Designing a minibinder against a YgiT-type zinc finger protein

The target is a YgiT-type zinc finger protein from Nocardioides.

Target sequence: MADVGEFPCVECGSSAVEVLRPHAVDRHGKLVVIRDVPMYECGSCGEVYLTPAVMKELDALVARLIAGGADEAIVHYQAA

Starting binder sequence: SLNWEEELKEVLVAFGISPKEAERIIKEMKKKGLSNIEIALAIFSEMVEETGDKNMKKTLEWLEKNVPEDEEEEYMPFIIFIMMKAARKAKRRQ

The predicted pose of the binder on its target:
């Protein structure tokens, strides 16, 4: 799995720093906000990046919450 | 089972290509037998060539070295995410 922390920022070429940020998805008329998502943020320009593993986990989490029937949900990220 | 063609079209449109021309470009590459990762990287390479952007080039080179071609489902969302950032950067630079 690629290490996004060594990933050159497409905006400025600098490496990113690991942070926790909220991530919101509006899908099928439902709003899901996931807090404390690990992201990489470029310290020079502020661009944020999700790793492939985090993107996969977010997709699975959002799908489960939508299947549960809530119109809105706010949860915390929980890595496997 | 995801159709990455629509996502790749959106990247080209964000870069300034008409929707019809974007569709044509992607269909031509699929006819040549290119995988979705190969198509994505070819599009990104063209964006690098058109802009002359050294930072985009570094990002492209990283992707070429680090993204396995046999992990398409895992990496395509990441690649498209990056390509969209590149397209938006190019638009700002005019």
């Amino acid at each position: 799995m690629a290490d996004v922390g060594e990933f050159p920022c497409v905006e400025c070429g600098s490496s990113a720093v690991e942070v926790l940020r909220p991530h919101a998805v509006d899908r099928h008329g439902k709003l899901v906000v996931i807090r404390d998502v690990p992201m990489y943020e470029c310290g020079s320009c502020g661009e944020v990046y999700l790793t492939p593993a985090v993107m996969k986990e977010l997709d699975a989490l959002v799908a489960r919450l939508i299947a549960g029937g809530a119109d809105e949900a706010i949860v915390h990220y929980q890595a496997a | 089972s995801l159709n990455w063609e629509e996502e790749l079209k959106e990247v080209l449109v964000a870069f300034g290509i008409s929707p019809k021309e974007a569709e044509r470009i992607i269909k031509e590459m699929k006819k040549k037998g290119l995988s979705n990762i190969e198509i994505a990287l070819a599009i990104f390479s063209e964006m690098v060539e058109e802009t002359g952007d050294k930072n985009m080039k570094k990002t492209l080179e990283w992707l070429e070295k680090n993204v396995p071609e046999d992990e398409e489902e895992e990496y395509m969302p990441f690649i498209i995410f990056i390509m969209m950032k590149a397209a938006r950067k190019a638009k700002r630079r005019q």

All structures and binding effects here are computed, and it would take experiments to confirm them.

Would you keep the E71K variant or drop it? Either way; predicted binding doesn't shift. The binder's Glu71 sits in a loop with no steady hold on the target, and lysine finds none either, which probably explains why reversing the charge matters so little. The starting sequence remains the working design.

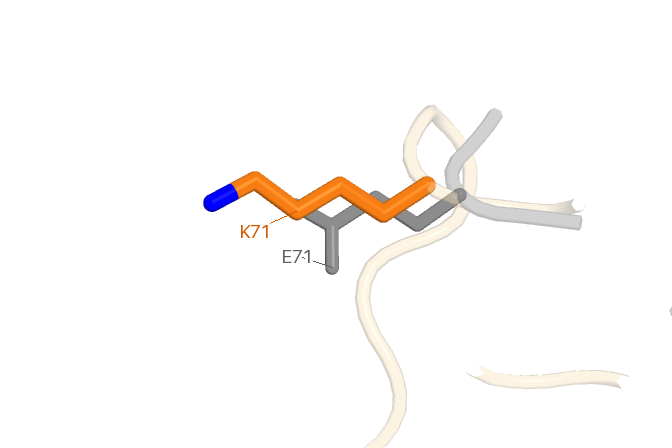
The E71K site has no target residue near enough to draw; close-ups show old side chains in gray, new ones in orange and target residues in blue. The close-ups each come from a single predicted structure, whose polar contacts are dashed; the text counts only contacts that most of the models share.

What does Y75L/K89R do to binding? It weakens predicted binding, and both substitutions are dropped. In the binder's fifth helix, Tyr75 rests against the target's Met1 and Pro52, while Lys89 hydrogen bonds to the backbone of the target's Val10 and Glu11. The variant has no reliable modelled placement. Losing the aromatic ring could hurt, as could exchanging a compact amine for arginine's broad tip, but this design cannot separate the two.

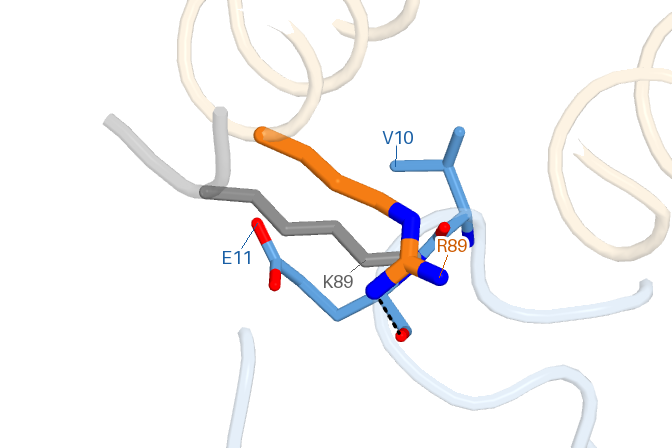
K89R is shown with the target's Val10 and Glu11.

Which direction does binding move with W62V? Sharply downward in the prediction, so tryptophan stays. From the fourth helix, the binder's Trp62 covers the target's Ala2, Phe7 and Pro8. With valine, it is no longer clear how the proteins meet. Valine is still hydrophobic, but it is probably too short to reach across this patch.

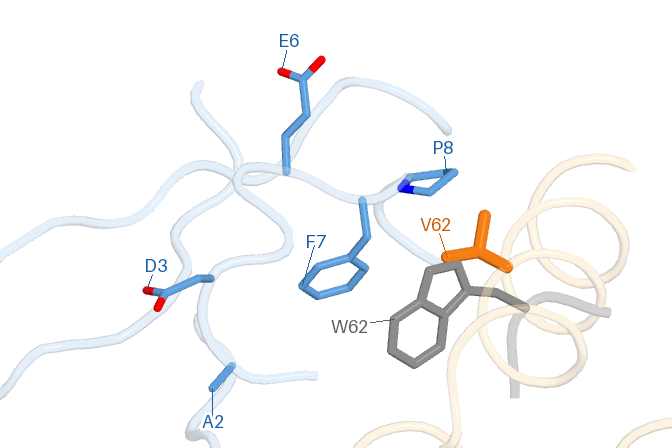
W62V is shown with the target's Ala2, Phe7, Pro8 and neighboring residues.

Would you keep the K89Y variant or drop it? Drop it; predicted binding suffers, and the arrangement of the complex becomes uncertain. The binder's Lys89 lies along the target's Glu11 and donates hydrogen bonds to the backbone of that loop. A flexible chain ending in a positive amine suits backbone carbonyls beside an acidic residue, and a rigid, neutral ring is likely a poor replacement.

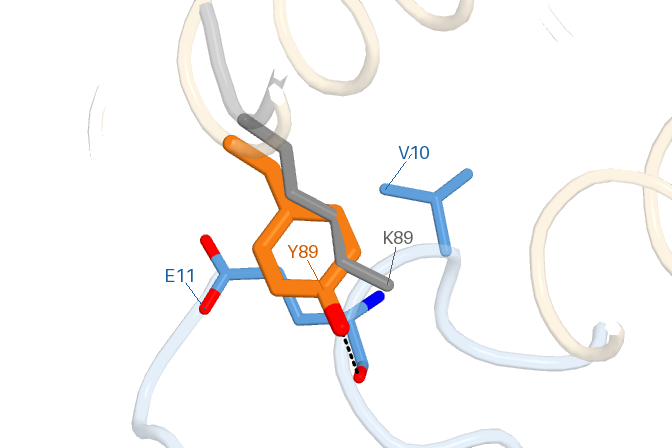
K89Y is shown with the target's Val10 and Glu11.

What does K58R/I82F do to binding? It weakens binding in the prediction, and the working design stays as it is. The binder's Lys58, in the fourth helix, leans on the target's Pro8, and its Ile82, in the fifth, fits against the target's Phe7 and Tyr49. No dependable complex emerges for the variant. Phenylalanine may crowd those target rings, though arginine could also be responsible.

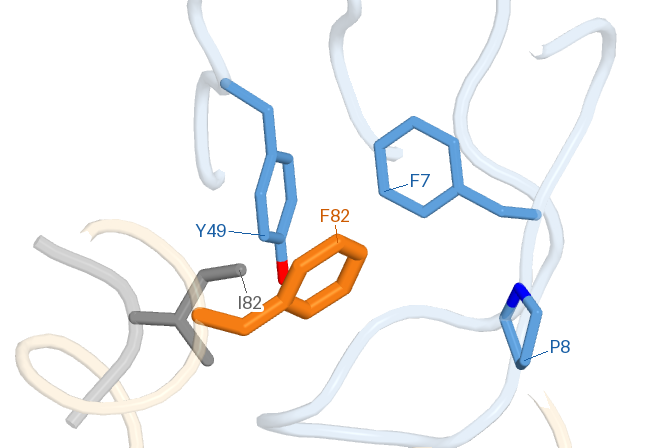
I82F is shown with the target's Phe7, Pro8 and Tyr49.

Which direction does binding move with F78L/F81A? Strongly upward in the prediction, and this becomes the working design. Both positions lie in the binder's fifth helix. Phe78 lay against the target's Phe7, Leu50 and Pro52; Leu78 keeps Phe7 but now meets Ala2, Val4 and Tyr40. The binder's Phe81 rested on the target's Tyr49, whereas Ala81 only grazes Tyr49, Leu50 and Thr51.

The changes spread further. The binder's Leu2 reaches the target's Pro52 and Ala53, and its Glu7 reaches Pro52 too. Meanwhile the fourth helix gives up some contacts, including the hydrogen bond from its Asn55 to the backbone of the target's Cys12. Removing bulk seems to let the binder settle into a better position, although neither substitution can be credited alone.

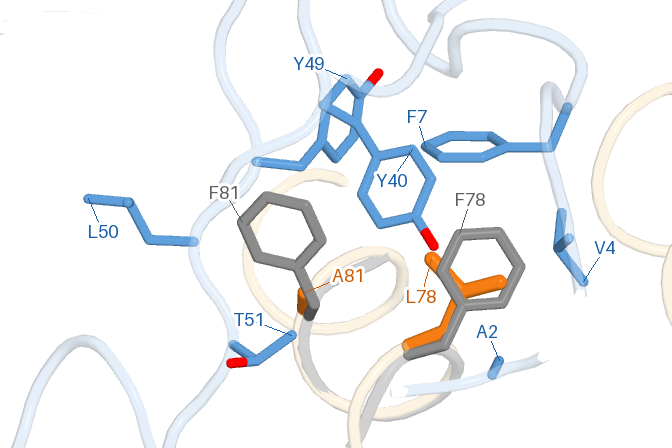
F78L/F81A is shown with the old binder laid onto the new pose, beside target residues including Val4, Phe7, Tyr40 and Tyr49.

Would you keep the L2W variant or drop it? Either way; computed binding barely moves, and leucine is retained. The binder's Leu2, in the loop at the start of the chain, touches the target's Pro52 and Ala53. Tryptophan keeps these and extends to the target's Lys56, but the extra coverage apparently adds little here.

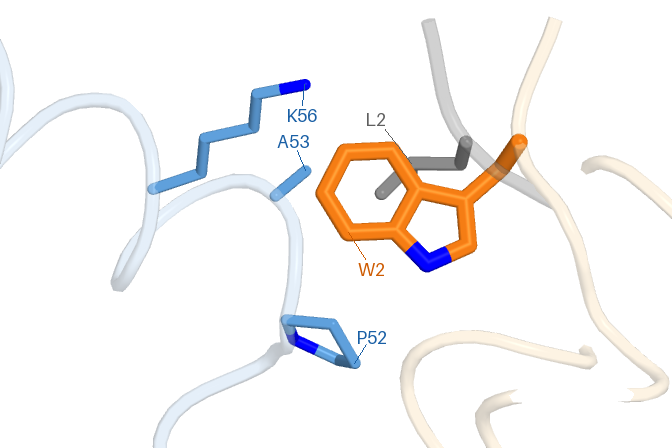
L2W is shown with the target's Pro52, Ala53 and Lys56.

What does N55R/A81Y do to binding? It greatly weakens predicted binding, and the pair is discarded. The binder's Asn55, in the fourth helix, now hydrogen bonds to the backbone of the target's Glu11 and nestles against Glu11, Cys12 and Gly13. The binder's Ala81 just brushes the target around Tyr49. The variant cannot be placed with confidence. Arginine may be too long for asparagine's close fit, and tyrosine restores bulk where a ring was removed; either could be at fault.

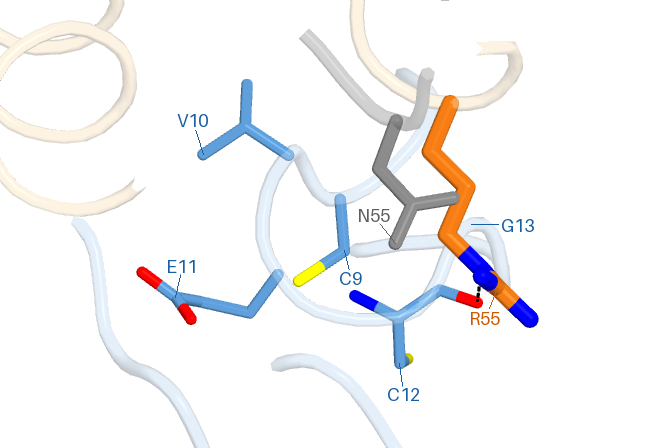
N55R is shown with the target's stretch from Cys9 to Gly13.

Which direction does binding move with M56Y/K58Y? Steeply downward in the prediction, so neither substitution is carried forward. In the binder's fourth helix, Met56 makes only glancing contact with the target's Val10, while Lys58 lies on the target's Pro8 and hydrogen bonds to the backbone of Gly13. The tyrosines leave no convincing bound arrangement. Stiff rings may fit badly where flexible chains did, though their separate effects are unknown.

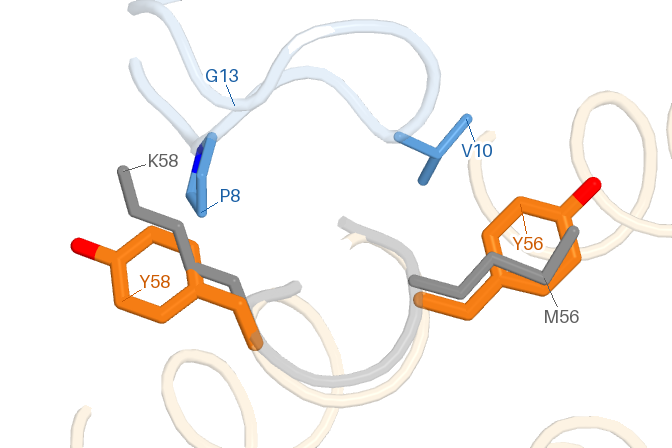
M56Y/K58Y is shown with the target's Pro8, Val10 and Gly13.

Would you keep the A81Q variant or drop it? Drop it; modelled binding suffers. Locally, glutamine looks attractive: where the binder's Ala81 scarcely reaches the target, Gln81 presses on the target's Tyr49 and Leu50 and hydrogen bonds to the Leu50 backbone. But the binder's Leu2 and Glu7 lose their contacts around the target's Pro52. The longer side chain may prop the proteins apart, in keeping with the poorer designs that carry phenylalanine or tyrosine here.

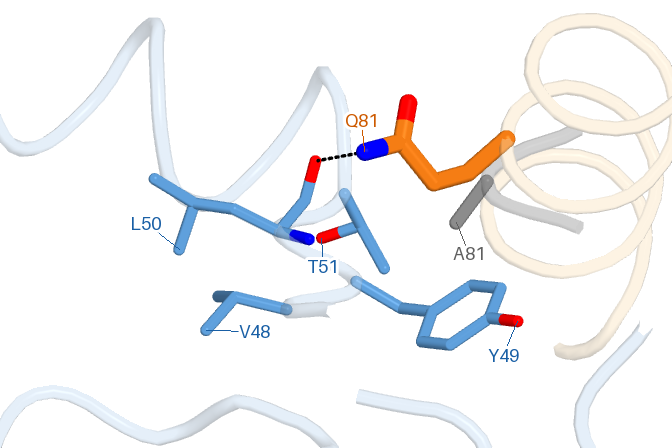
A81Q is shown with the target's Val48, Tyr49, Leu50 and Thr51.

What does E7Y do to binding? It strengthens predicted binding, and the working design takes it on. Position 7, in the binder's first helix, touches the target's Pro52 both before and after, so the contacts alone don't explain the gain. Aromatic rings often stack well on proline, and tyrosine plausibly offers a better surface than a charged glutamate.

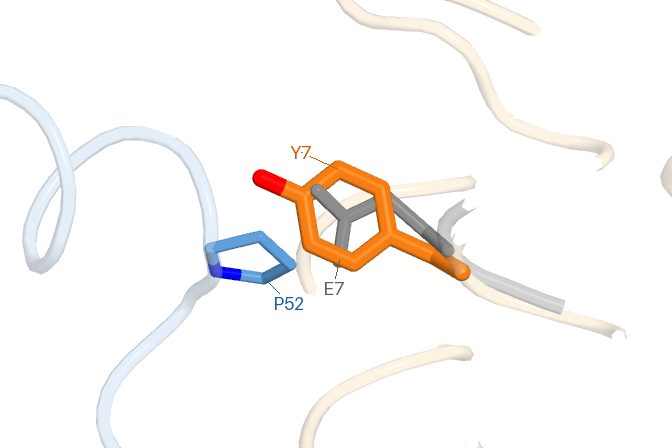
E7Y is shown with the target's Pro52.

Which direction does binding move with I82H? Far downward in the prediction, so isoleucine stays. The binder's Ile82 presents a branched hydrocarbon to the target's Phe7 and Tyr49, and with histidine the complex has no well-defined form. A flat, polar ring probably suits this greasy spot poorly. The earlier design containing I82F also lost ground, so shape may matter along with polarity.

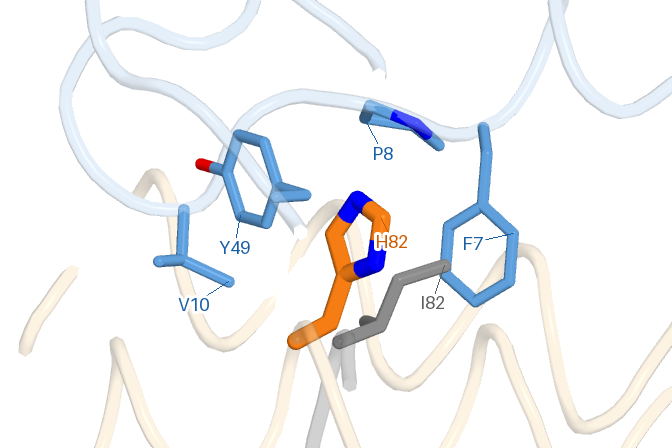
I82H is shown with the target's Phe7, Pro8, Val10 and Tyr49.

Would you keep the Y7V/E74K variant or drop it? Drop it; binding is expected to suffer. The binder's Val7 hardly reaches the target's Pro52, which Tyr7 lay against. In the binder's fifth helix, Glu74 touched the target's Ala2 and hydrogen bonded to the backbone of Asp3, while Lys74 forms a salt bridge with that aspartate. The binder's Lys85 also gains contact with the target's Val10. Losing the ring on proline may outweigh these additions, but the lysine substitution could carry a cost of its own.

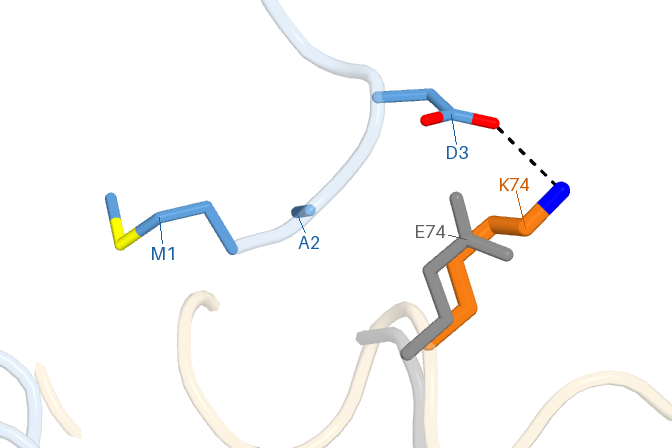
E74K is shown with the target's Met1, Ala2 and Asp3.

What does P77N do to binding? It improves predicted binding and joins the working design. The binder's Pro77, in the fifth helix, simply touched the target's Thr51. Asn77 keeps that contact, reaches the target's Ala53, and hydrogen bonds to both Thr51 and the Ala53 backbone. The binder's Trp4 also comes against the target's Pro52. A short amide can pair with polar groups as proline's ring cannot, which may account for the gain.

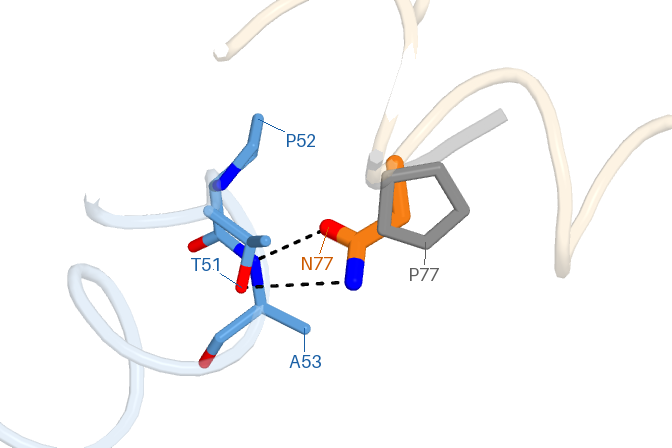
P77N is shown with the target's Thr51, Pro52 and Ala53.

Which direction does binding move with E74D? Nowhere; the prediction stays flat, and glutamate remains. The binder's Glu74 now touches the target's Met1, and the shorter aspartate touches Ala2 instead. The charge is preserved, and the end of the target chain is probably flexible enough to accommodate either length.

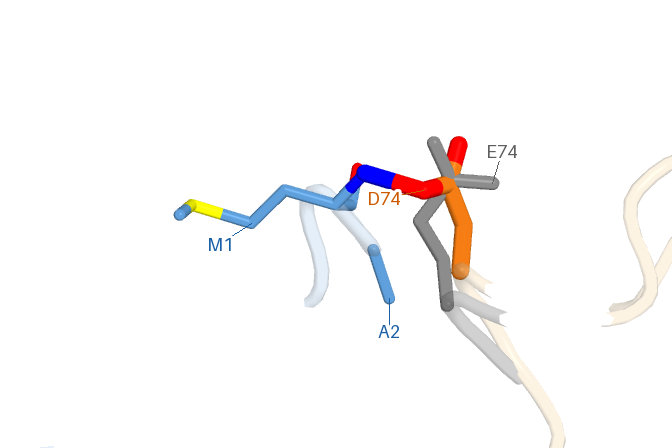
E74D is shown with the target's Met1 and Ala2.

Would you keep the W62M variant or drop it? Either way; predicted binding is about the same, and the working design keeps tryptophan. The binder's Trp62 now covers the target's Val4, Phe7 and Pro8, and methionine holds on to the latter two. Nearby, the binder's Tyr75 loses the target's Val4, and its Asn55 shifts its packing from the target's Glu11 to Val10. Set beside valine, which was tried in the starting design, this suggests that hydrophobic reach matters more than an aromatic ring.

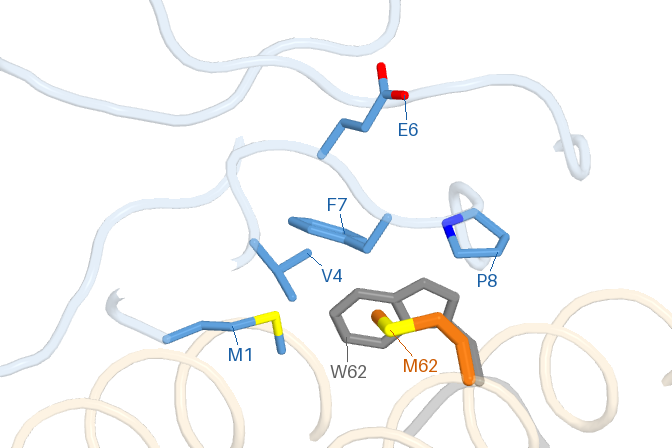
W62M is shown with target residues including Val4, Phe7 and Pro8.

What does R92V do to binding? Nothing notable; predicted binding holds steady, and arginine is left in place. The binder's Arg92, at the far end of the fifth helix, forms a salt bridge with the target's Glu11, while valine makes no lasting contact. Salt bridges exposed to water often contribute little, which may be the case here.

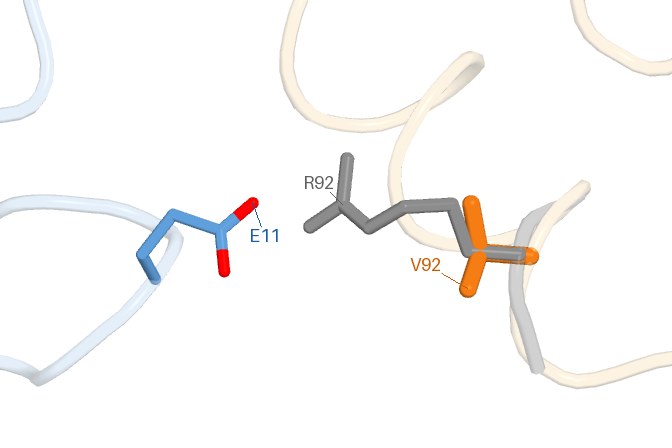
R92V is shown with the target's Glu11.

Which direction does binding move with L2E? Nowhere much in the prediction, so leucine stays. The binder's Leu2 lies against the target's Pro52, Ala53 and Lys56, and glutamate trades this for a salt bridge with Lys56. The binder's Trp4 loses the target's Pro52, while its Asn77 gains that contact but gives up the hydrogen bond to the target's Thr51. These changes may roughly cancel, so that bond alone is unlikely to explain asparagine's benefit.

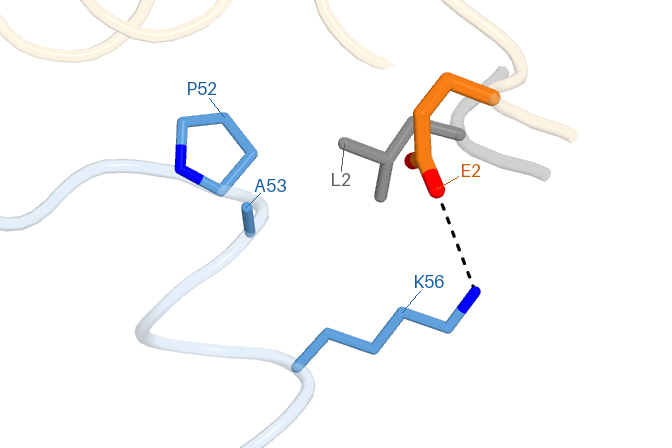
L2E is shown with the target's Pro52, Ala53 and Lys56.

The best design overall carries E7Y/P77N/F78L/F81A. It is predicted to bind far better than the starting design, with a confidently modelled interface.

Final binder sequence: SLNWEEYLKEVLVAFGISPKEAERIIKEMKKKGLSNIEIALAIFSEMVEETGDKNMKKTLEWLEKNVPEDEEEEYMNLIIAIMMKAARKAKRRQ

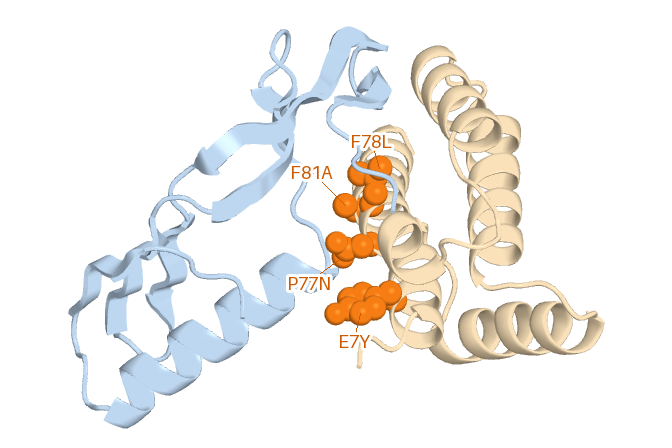
The final complex is shown with the target in pale blue, the binder in pale orange and the side chains that differ from the start as orange spheres.

So what does this target want from a binder? The predictions favor well-fitted hydrophobic side chains around the target's Phe7, Pro8 and Tyr49: isoleucine at binder position 82, a long nonpolar residue such as tryptophan or methionine at 62, and leucine at 78 together with a small alanine at 81. Around the target's Thr51, Pro52 and Ala53, they favor an aromatic ring at binder position 7 and asparagine at 77.

Along the target's stretch from Val10 to Gly13, the predictions support keeping the binder's backbone hydrogen bonders: Lys89 most directly, and Asn55 and Lys58 on the evidence of paired substitutions. The binder's Thr59, bonded to the backbone of the target's Pro8, and its Lys85, paired with the target's Glu47, also carry the modelled interface but are untested. Binder positions 2 and 92 tolerate the changes tried, as do 71 in the starting design and 74 when it stays acidic.

The predictions argue against a short side chain at binder position 62, added bulk at 81, and rings at 82 or 89. They also suggest caution with any new hydrogen bond or salt bridge that comes at the expense of packing around the target's Pro52.